# Shaping a nanobody against a Flavobacterium monooxygenase

Our target is antibiotic biosynthesis monooxygenase from Flavobacterium: MNVNLTAIIKSHPGKEDALKQILFELVKGSRTEEACLQYDLHQVADEPNIFIFHEIWRSAAELEAHGQTPHIVKFIKDSETILLEPVKVYITNKIA

Our starting nanobody, numbered sequentially along its chain: QVQLQESGGGLVQPGGSLRLSCAASGSIFLFNLLGWYRQDPGKGRELVALIDSDGSTNYAGSVKGRFTISRDNAKNTVYLEMSSLKPEDTAVYYCNASLEHGDYLIFSFWGQGTQVTVSS

Predicted starting complex, target first:
């Protein structure tokens, strides 16, 4: 069944524009995947170094495959000095 | 590819010690689970040791008390200290870095492996 995923990504202060560009490329790549049903990127209005993804994937196996894609590998490499903390991931159930 | 490079393998006598290192080409910040696995010819990979982001560790029963996993976030490196080595520890040892939440695997990357041979 579909997998709902929320991810929270924080840059060091002052690195938010660099992270944003990295995440734009990640969005482009991720949206080419057939299994990517939703891939929406939000920036927190009063904390601009914080970014939130709302994602829907067709299956758990295809989410795993997404984690092996060139655009994920590029995100990992490009972000290595930019992130303030580890990416927070939540697998969720839509309840309303 | 995210590159994980193992080193420190080799030939050692029973009762000996080795230290394996796994250097990541990127920040290990992105991974909440770092681990060592090993594989005998003709078998699947089996867990040896895990360390999570808060430093909690888990070991296979066959290595508990003899092996120690640790991490150095500043050097993007995970280690496996192996002591009291036995011929049964002979295997290719693989480093893994993953991001998991519940039963879901988000990222998972493997090293190329390093051979450990314990024989007299």
């Amino acid at each position: 069944m579909n997998v709902n995923l929320t991810a929270i990504i924080k840059s060091h202060p002052g690195k938010e524009d660099a992270l944003k560009q990295i995440l734009f490329e990640l969005v482009k790549g991720s949206r080419t995947e057939e299994a990517c049903l939703q891939y929406d990127l939000h920036q927190v209005a009063d904390e601009p170094n914080i970014f939130i993804f709302h994602e829907i994937w067709r299956s758990a196996a295809e989410l795993e495959a997404h984690g092996q894609t060139p655009h994920i590998v590029k995100f990992i490499k490009d972000s290595e000095t930019i992130l303030l903390e580890p990416v927070k991931v939540y697998i969720t159930n839509k309840i309303a | 590819q995210v590159q994980l490079q193992e080193s420190g393998g080799g030939l050692v006598q029973p009762g000996g010690s080795l230290r394996l290192s796994c250097a990541a080409s990127g920040s290990i910040f992105l991974f909440n689970l770092l681990g060592w696995y090993r594989q005998d010819p003709g078998k699947g990979r089996e867990l040896v040791a895990l360390i999570d982001s808060d430093g909690s560790t888990n070991y296979a029963g066959s290595v508990k008390g003899r092996f120690t996993i640790s991490r150095d976030n500043a050097k993007n490196t995970v280690y496996l200290e192996m002591s009291s080595l036995k011929p049964e520890d002979t295997a290719v040892y693989y480093c893994n870095a993953s991001l998991e939440h519940g039963d879901y695997l988000i990222f998972s990357f493997w090293g190329q492996g390093t051979q450990v041979t314990v024989s007299s």

Every structure and binding effect here is computed, and none has been measured.

## Step 1: p.Leu105Ile

We begin in the binder's CDR3 loop, where Leu105 rests against target Glu64. With isoleucine there, the design is a better predicted binder and becomes the parent, the design we build on.

Ile105 still touches Glu64, while binder Leu30 leaves target Ile76. These contacts don't explain the gain, though branching near the backbone may steady the loop.

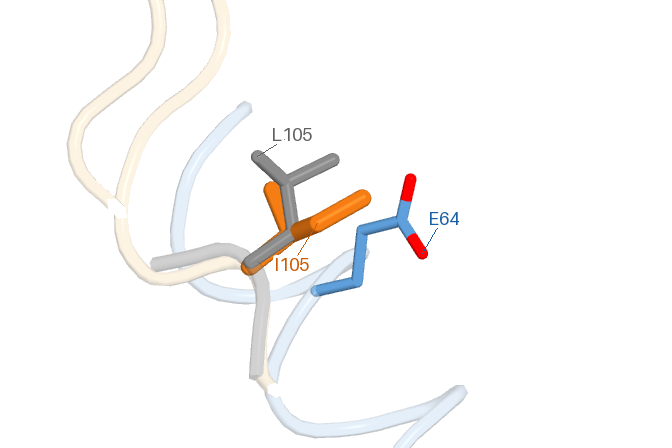
Here is p.Leu105Ile beside target Glu64, with the old side chain gray, the new one orange and the target blue. Here and below, any dashes link polar atoms that lie close in one sampled model; the description keeps to bonds found in a majority of the models.

## Step 2: p.Ile105Phe, p.Ile106Phe, p.Phe109Tyr

In the parent, Ile105 touches target Glu64, Ile106 meets target Leu63 and Val89, and Phe109 covers target Val73 and Ile76. Enlarging all three gives a far poorer predicted binder, so we keep the parent.

No reliable pose emerges. Crowding is plausible, but we can't single out a mutation.

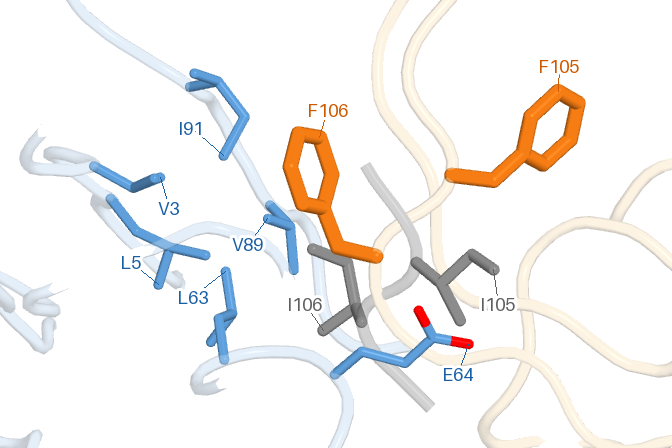
We see p.Ile106Phe and p.Ile105Phe with target Leu63, Glu64 and Val89.

## Step 3: p.Ser27Asp, p.Ile28Arg, p.Phe31Asn

Now to CDR1, where all three original residues graze target Ile76, and Ser27 also brushes target Glu80. This variant is a much poorer predicted binder, and we drop it.

Its placement becomes uncertain. Perhaps aspartate repels Glu80, or the loop needs its hydrophobic residues.

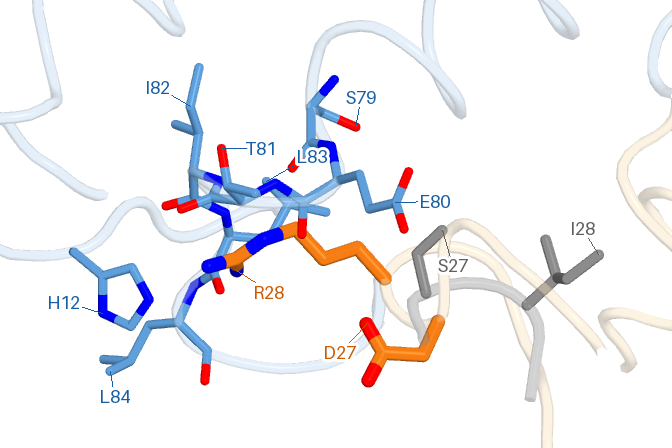
Laid onto the parent's pose, p.Ile28Arg and p.Ser27Asp appear with target Ser79, Glu80 and Leu83.

## Step 4: p.Ser27His, p.Ile106Pro, p.Phe109Arg

Binder Ser27 skims the surface, while Ile106 and Phe109 cover hydrophobic patches around target Val89 and Val73, respectively. The result is a poorer predicted binder, and the parent stays.

The nanobody docks differently: His27 meets target Gln68 and Ile76, Pro106 touches target Ile91, and Arg109 forms a salt bridge with target Glu64. Apparently these don't repay the lost packing.

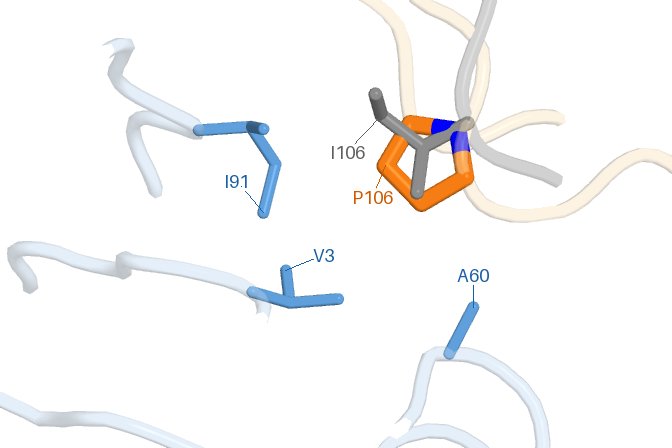
With the parent laid onto the new pose, p.Ile106Pro appears by target Val3, Ala60 and Ile91.

## Step 5: p.His101Phe, p.Tyr104Pro, p.Ile105Leu

Binder His101 lies along a target strand, hydrogen-bonding to the backbone of Val89 and touching Tyr90 and Ile91. Binder Tyr104 covers target Val3, Ala60 and Ile91, and Ile105 meets target Glu64. We get a far poorer predicted binder and set it aside.

There is no dependable pose to inspect, but proline removes an aromatic surface and could distort the loop.

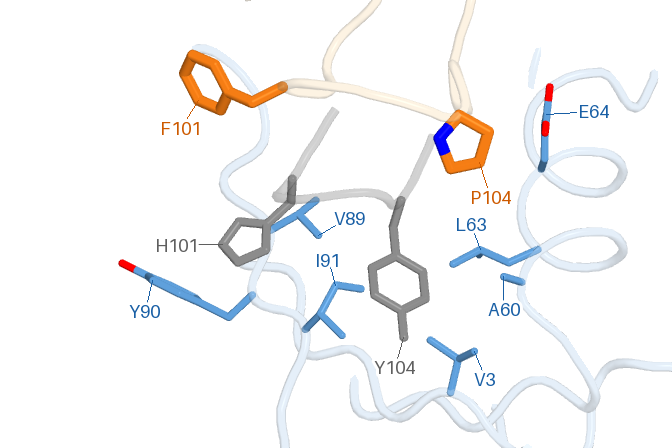
On the parent's pose, p.His101Phe and p.Tyr104Pro appear with target Val3, Ala60, Val89 and Ile91.

## Step 6: p.His101Phe, p.Ile105Leu

Again we replace His101 on the target strand and Ile105 by target Glu64, this time leaving binder Tyr104. The design is a poorer predicted binder than the parent, which we retain.

Phe101 touches target Val89 without the hydrogen bond, and binder Ile106 loses Val89. Leu105 still meets Glu64 but undoes step 1, so either mutation may contribute. The milder loss suggests that proline did additional harm in step 5.

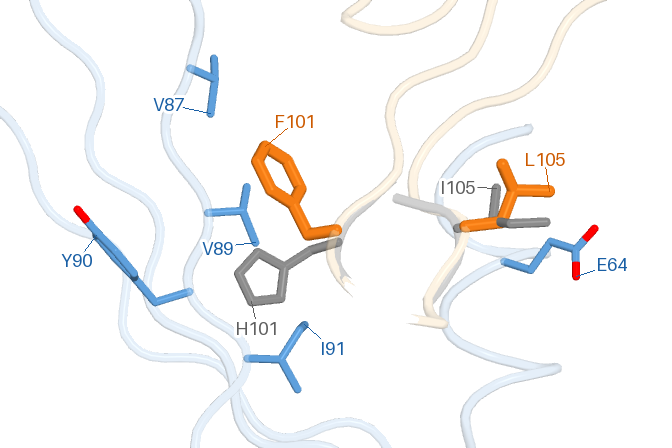
This view shows p.His101Phe and p.Ile105Leu with target Glu64, Val89 and Tyr90.

## Step 7: p.Phe29Arg, p.Ile105Val, p.Phe109Trp

Phe29 in CDR1 has no consistent partner, Ile105 meets target Glu64, and Phe109 covers target Val73 and Ile76. Together, the mutations make a better predicted binder, our new parent.

Arg29 lies along target Leu83, Leu84 and Glu85, hydrogen-bonds to Leu83's backbone, and pairs backbone to backbone with target Val87. Binder Ser27 pairs likewise with Ile76. Val105 keeps Glu64, and Trp109 meets target Gln68 and Val73. Closer CDR1 engagement may explain the gain, though no mutation is isolated.

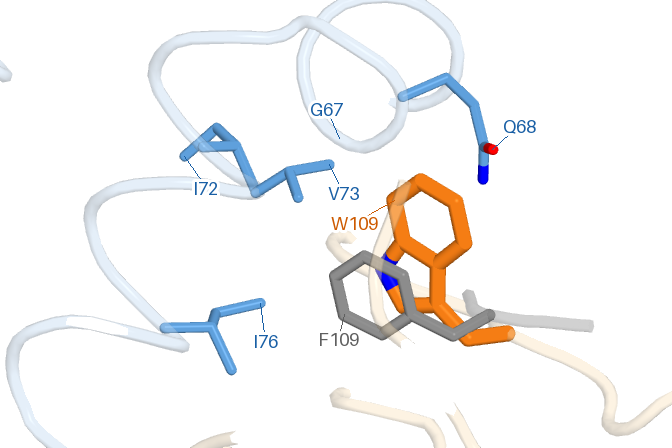
Here p.Phe109Trp appears with target Gln68, Val73 and Ile76.

## Step 8: p.Tyr104Trp

Binder Tyr104 sits on target Val3, Ala60 and Ile91. What does a larger ring do? It makes a far poorer predicted binder, so tyrosine stays.

Tryptophan touches the same residues, which leaves the loss unexplained locally. Binder Arg29 loses target Leu83, however, so the bulk may shift the whole nanobody.

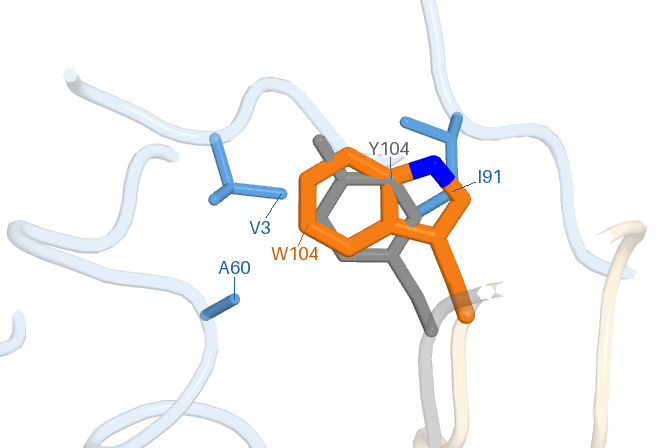
Target Val3, Ala60 and Ile91 are drawn with p.Tyr104Trp.

## Step 9: p.Phe31Tyr

Binder Phe31 leans on target Ile76. Adding a hydroxyl yields a much poorer predicted binder, and we keep phenylalanine.

Tyr31 only grazes Ile76, and CDR1 loses hydrogen bonds to the target backbone at Ile76 and Leu83. A polar group probably fits badly on this hydrophobic surface.

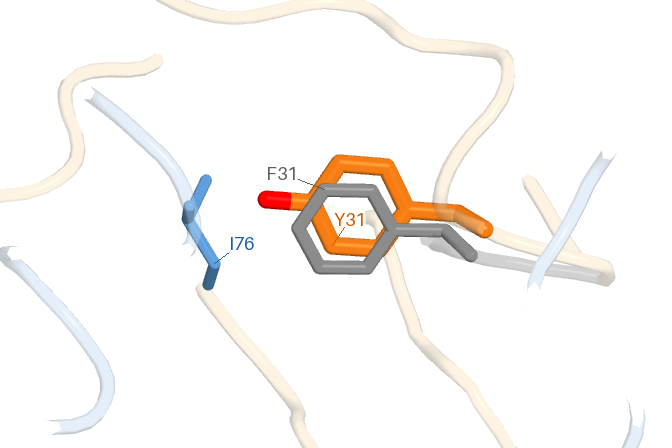
We see p.Phe31Tyr beside target Ile76.

## Step 10: p.Leu99Tyr, p.Ser108Gly

In CDR3, Leu99 covers target Val87 and Val89, and Ser108 makes a backbone hydrogen bond with target Gln68. The variant is a far poorer predicted binder and is discarded.

Tyr99 hydrogen-bonds to both valines' backbones, but Gly108 loses the Gln68 bond and CDR1 sheds contacts. Either the ring's bulk or glycine's flexibility could outweigh the new bonds.

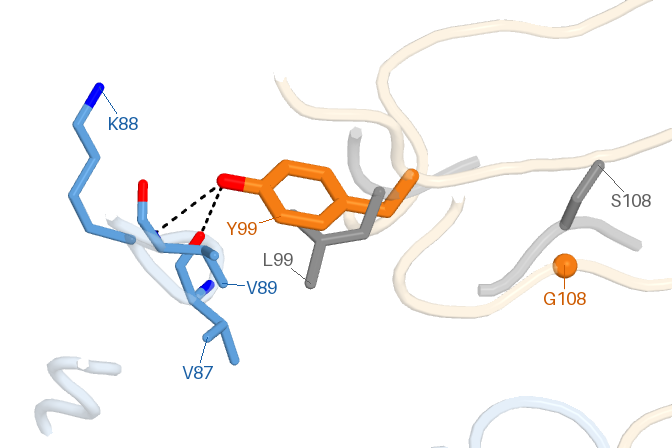
Here are p.Leu99Tyr and p.Ser108Gly, with target Val87, Lys88 and Val89.

## Step 11: p.Ser27Leu, p.Arg29Met, p.Val105Pro

Binder Ser27 and Arg29 hold the target backbone at Ile76, Leu83 and Val87, while Val105 touches target Glu64. Replacing them produces a much poorer predicted binder, so the parent stands.

Leu27 reaches Ile76 and Leu83, but Met29 and Pro105 find no lasting partners, and binder Leu30 loses much of its packing. CDR1 seems to slip from its seat.

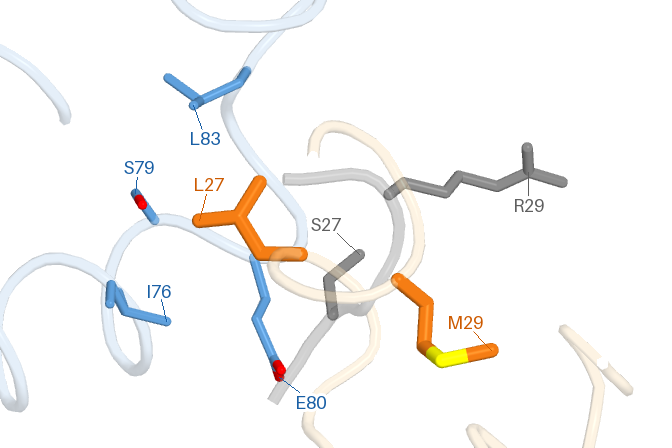
With the parent laid onto the new pose, p.Arg29Met and p.Ser27Leu appear by target Ile76, Glu80 and Leu83.

## Step 12: p.Leu99Ala, p.Ile106Glu

Binder Leu99 contacts target Val87 and Val89, and Ile106 nestles among target Leu5, Leu63 and Val89. We obtain a far poorer predicted binder and keep the parent.

No convincing complex forms. Shrinking one side chain and charging the other probably spoils the hydrophobic fit, since burying a charge is costly.

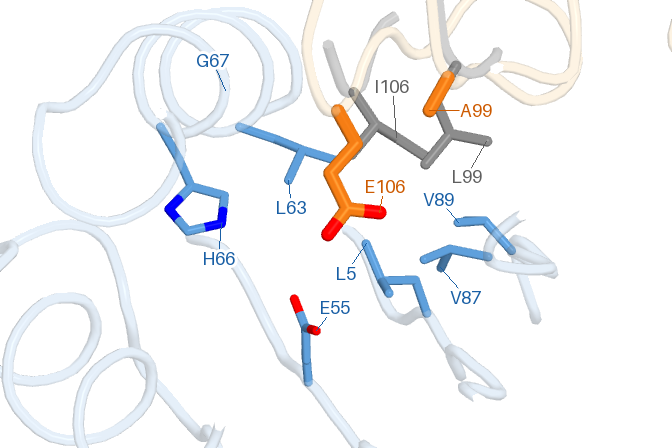
Target Leu5, Leu63, Val87 and Val89 accompany p.Ile106Glu and p.Leu99Ala.

## Step 13: p.Ser27Asn, p.Phe107Arg, p.Trp109Leu

These positions face the target's helices: Ser27 bonds to target Ile76, Phe107 covers target Gly67, Ile72 and Ile76, and Trp109 meets target Gln68 and Val73. A far poorer predicted binder results, and we drop it.

The nanobody cannot be placed reliably, perhaps because both aromatic rings are gone.

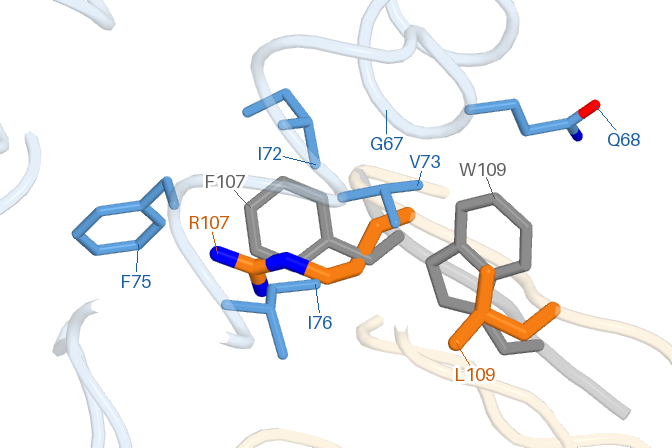
This view shows p.Phe107Arg and p.Trp109Leu with target Ile72, Val73 and Ile76.

## Step 14: p.Trp109Phe

Binder Trp109, against target Gln68 and Val73, returns to its starting identity. This is about as good a predicted binder as the parent, which we keep.

Phe109 covers target Val73 and Ile76. Either ring seems adequate, suggesting that step 7 owed its gain to position 29, position 105 or both.

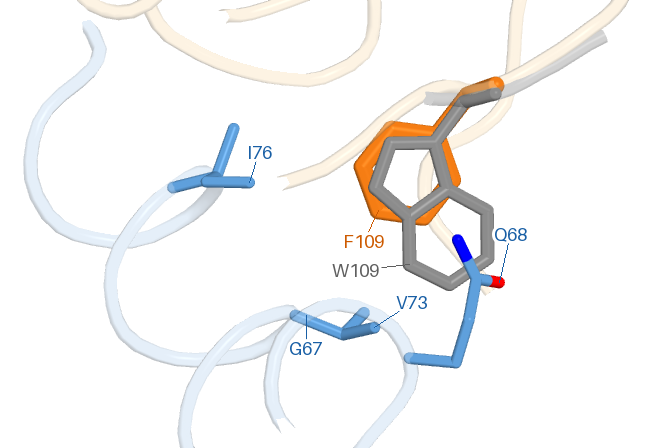
Here is p.Trp109Phe with target Gln68, Val73 and Ile76.

## Step 15: p.Arg29Leu, p.Ser98Ala

Binder Arg29 follows the target loop from Leu83 to Glu85, while Ser98 in CDR3 makes no persistent contact. The pair gives a better predicted binder, which becomes the parent.

Leu29 gives up the hydrogen bond to Leu83, but lies against target Leu83, Glu85 and Pro86 and keeps the backbone pairing with target Val87. Leucine may suit this partly hydrophobic loop. Ala98 still has no steady partner, yet could help by shaping CDR3.

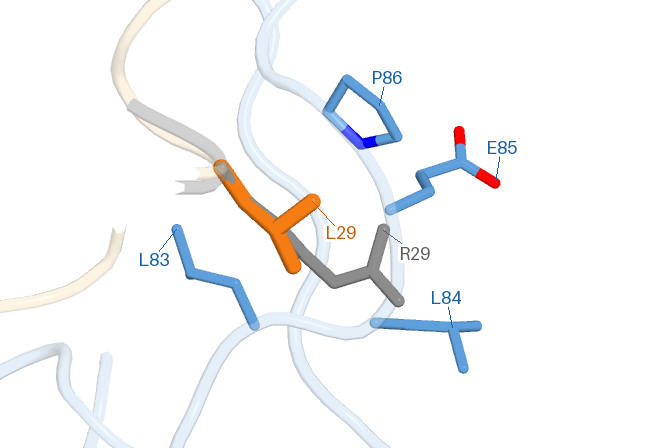
We see p.Arg29Leu with target Leu83, Leu84, Glu85 and Pro86.

## Step 16: p.Leu99Ile

Binder Leu99 spans target Val87 and Val89. Its isomer makes a far poorer predicted binder, so leucine remains.

Ile99 reaches only Val89, and binder Phe107 loses target Ile76. Shape evidently matters here, since hydrophobicity hardly changes.

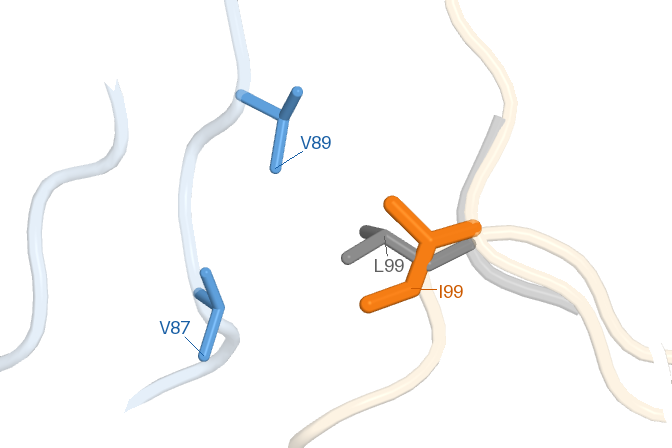
Target Val87 and Val89 are drawn beside p.Leu99Ile.

## Step 17: p.Leu30Pro

Binder Leu30 sits among target Phe75, Ile76, Leu83 and Val87. With proline, the design is a much poorer predicted binder, and we keep leucine.

Pro30 retains all but Val87, which binder Leu99 also loses. Proline is probably too short, and may bend CDR1.

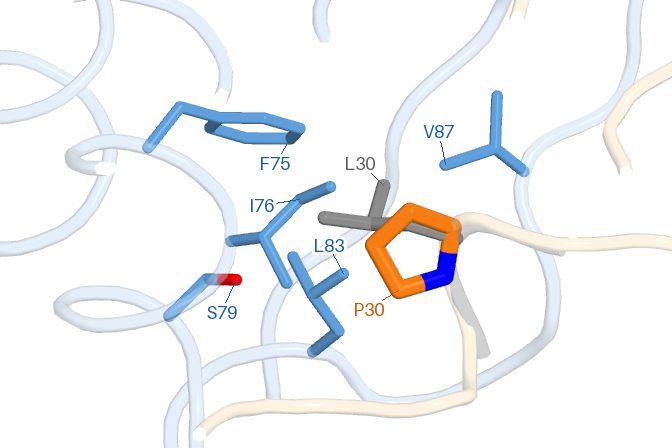
Here p.Leu30Pro appears with target Phe75, Ile76, Leu83 and Val87.

## Step 18: p.Gly26Lys, p.Leu29Tyr

Binder Gly26 brushes target Ile76, Lys77 and Glu80, while Leu29 holds the target loop around Pro86. This is a far poorer predicted binder, and the parent stays.

Lys26 touches Glu80 without a salt bridge, Tyr29 keeps only Pro86, and CDR1 loses its backbone pairings. The larger residues may lift it away.

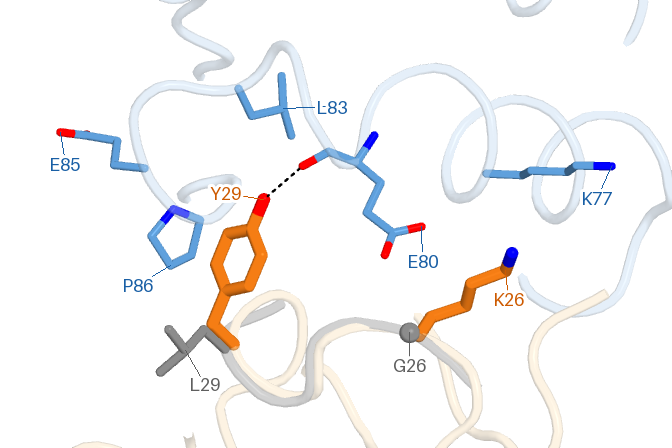
With the parent laid onto the new pose, p.Leu29Tyr and p.Gly26Lys appear by target Glu80, Leu83 and Pro86.

## What this target wants

Our best design comes from step 15: QVQLQESGGGLVQPGGSLRLSCAASGSILLFNLLGWYRQDPGKGRELVALIDSDGSTNYAGSVKGRFTISRDNAKNTVYLEMSSLKPEDTAVYYCNAALEHGDYVIFSWWGQGTQVTVSS

It carries p.Phe29Leu, p.Ser98Ala, p.Leu105Val and p.Phe109Trp, and is a far better predicted binder than the start, with a confidently modelled interface.

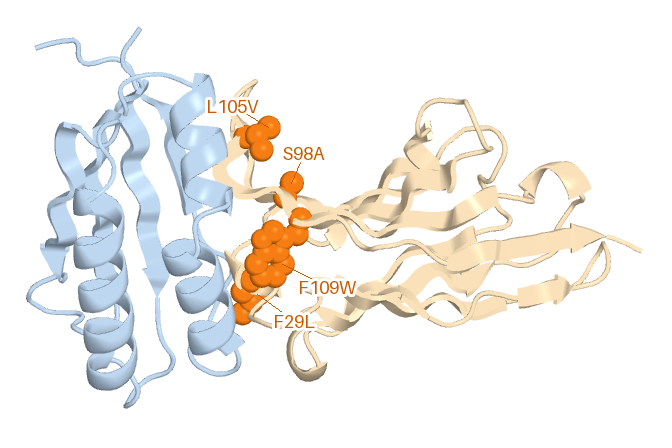
The final complex shows the target in pale blue, the binder in pale orange and the changed side chains as orange spheres.

The predictions favor closely fitted hydrophobic side chains, supported by hydrogen bonds to the target's backbone. In CDR1, that means small Ser27 pairing with target Ile76, Leu29 along the loop at target Pro86, and Leu30 and Phe31 on the patch around target Ile76.

In CDR3, they favor Leu99 and Ile106 around target Val89, His101 bonding to the same strand, and Tyr104 over target Val3, Ala60 and Ile91. Against the helices, they favor valine or isoleucine at binder position 105, phenylalanine at 107, and phenylalanine or tryptophan at 109.

They disfavor even modest changes to fitted side chains: tyrosine at 31, isoleucine at 99 and tryptophan at 104. Proline fares poorly at 30 and 104. So do charges on the hydrophobic patches, although we see those only in combination with other mutations.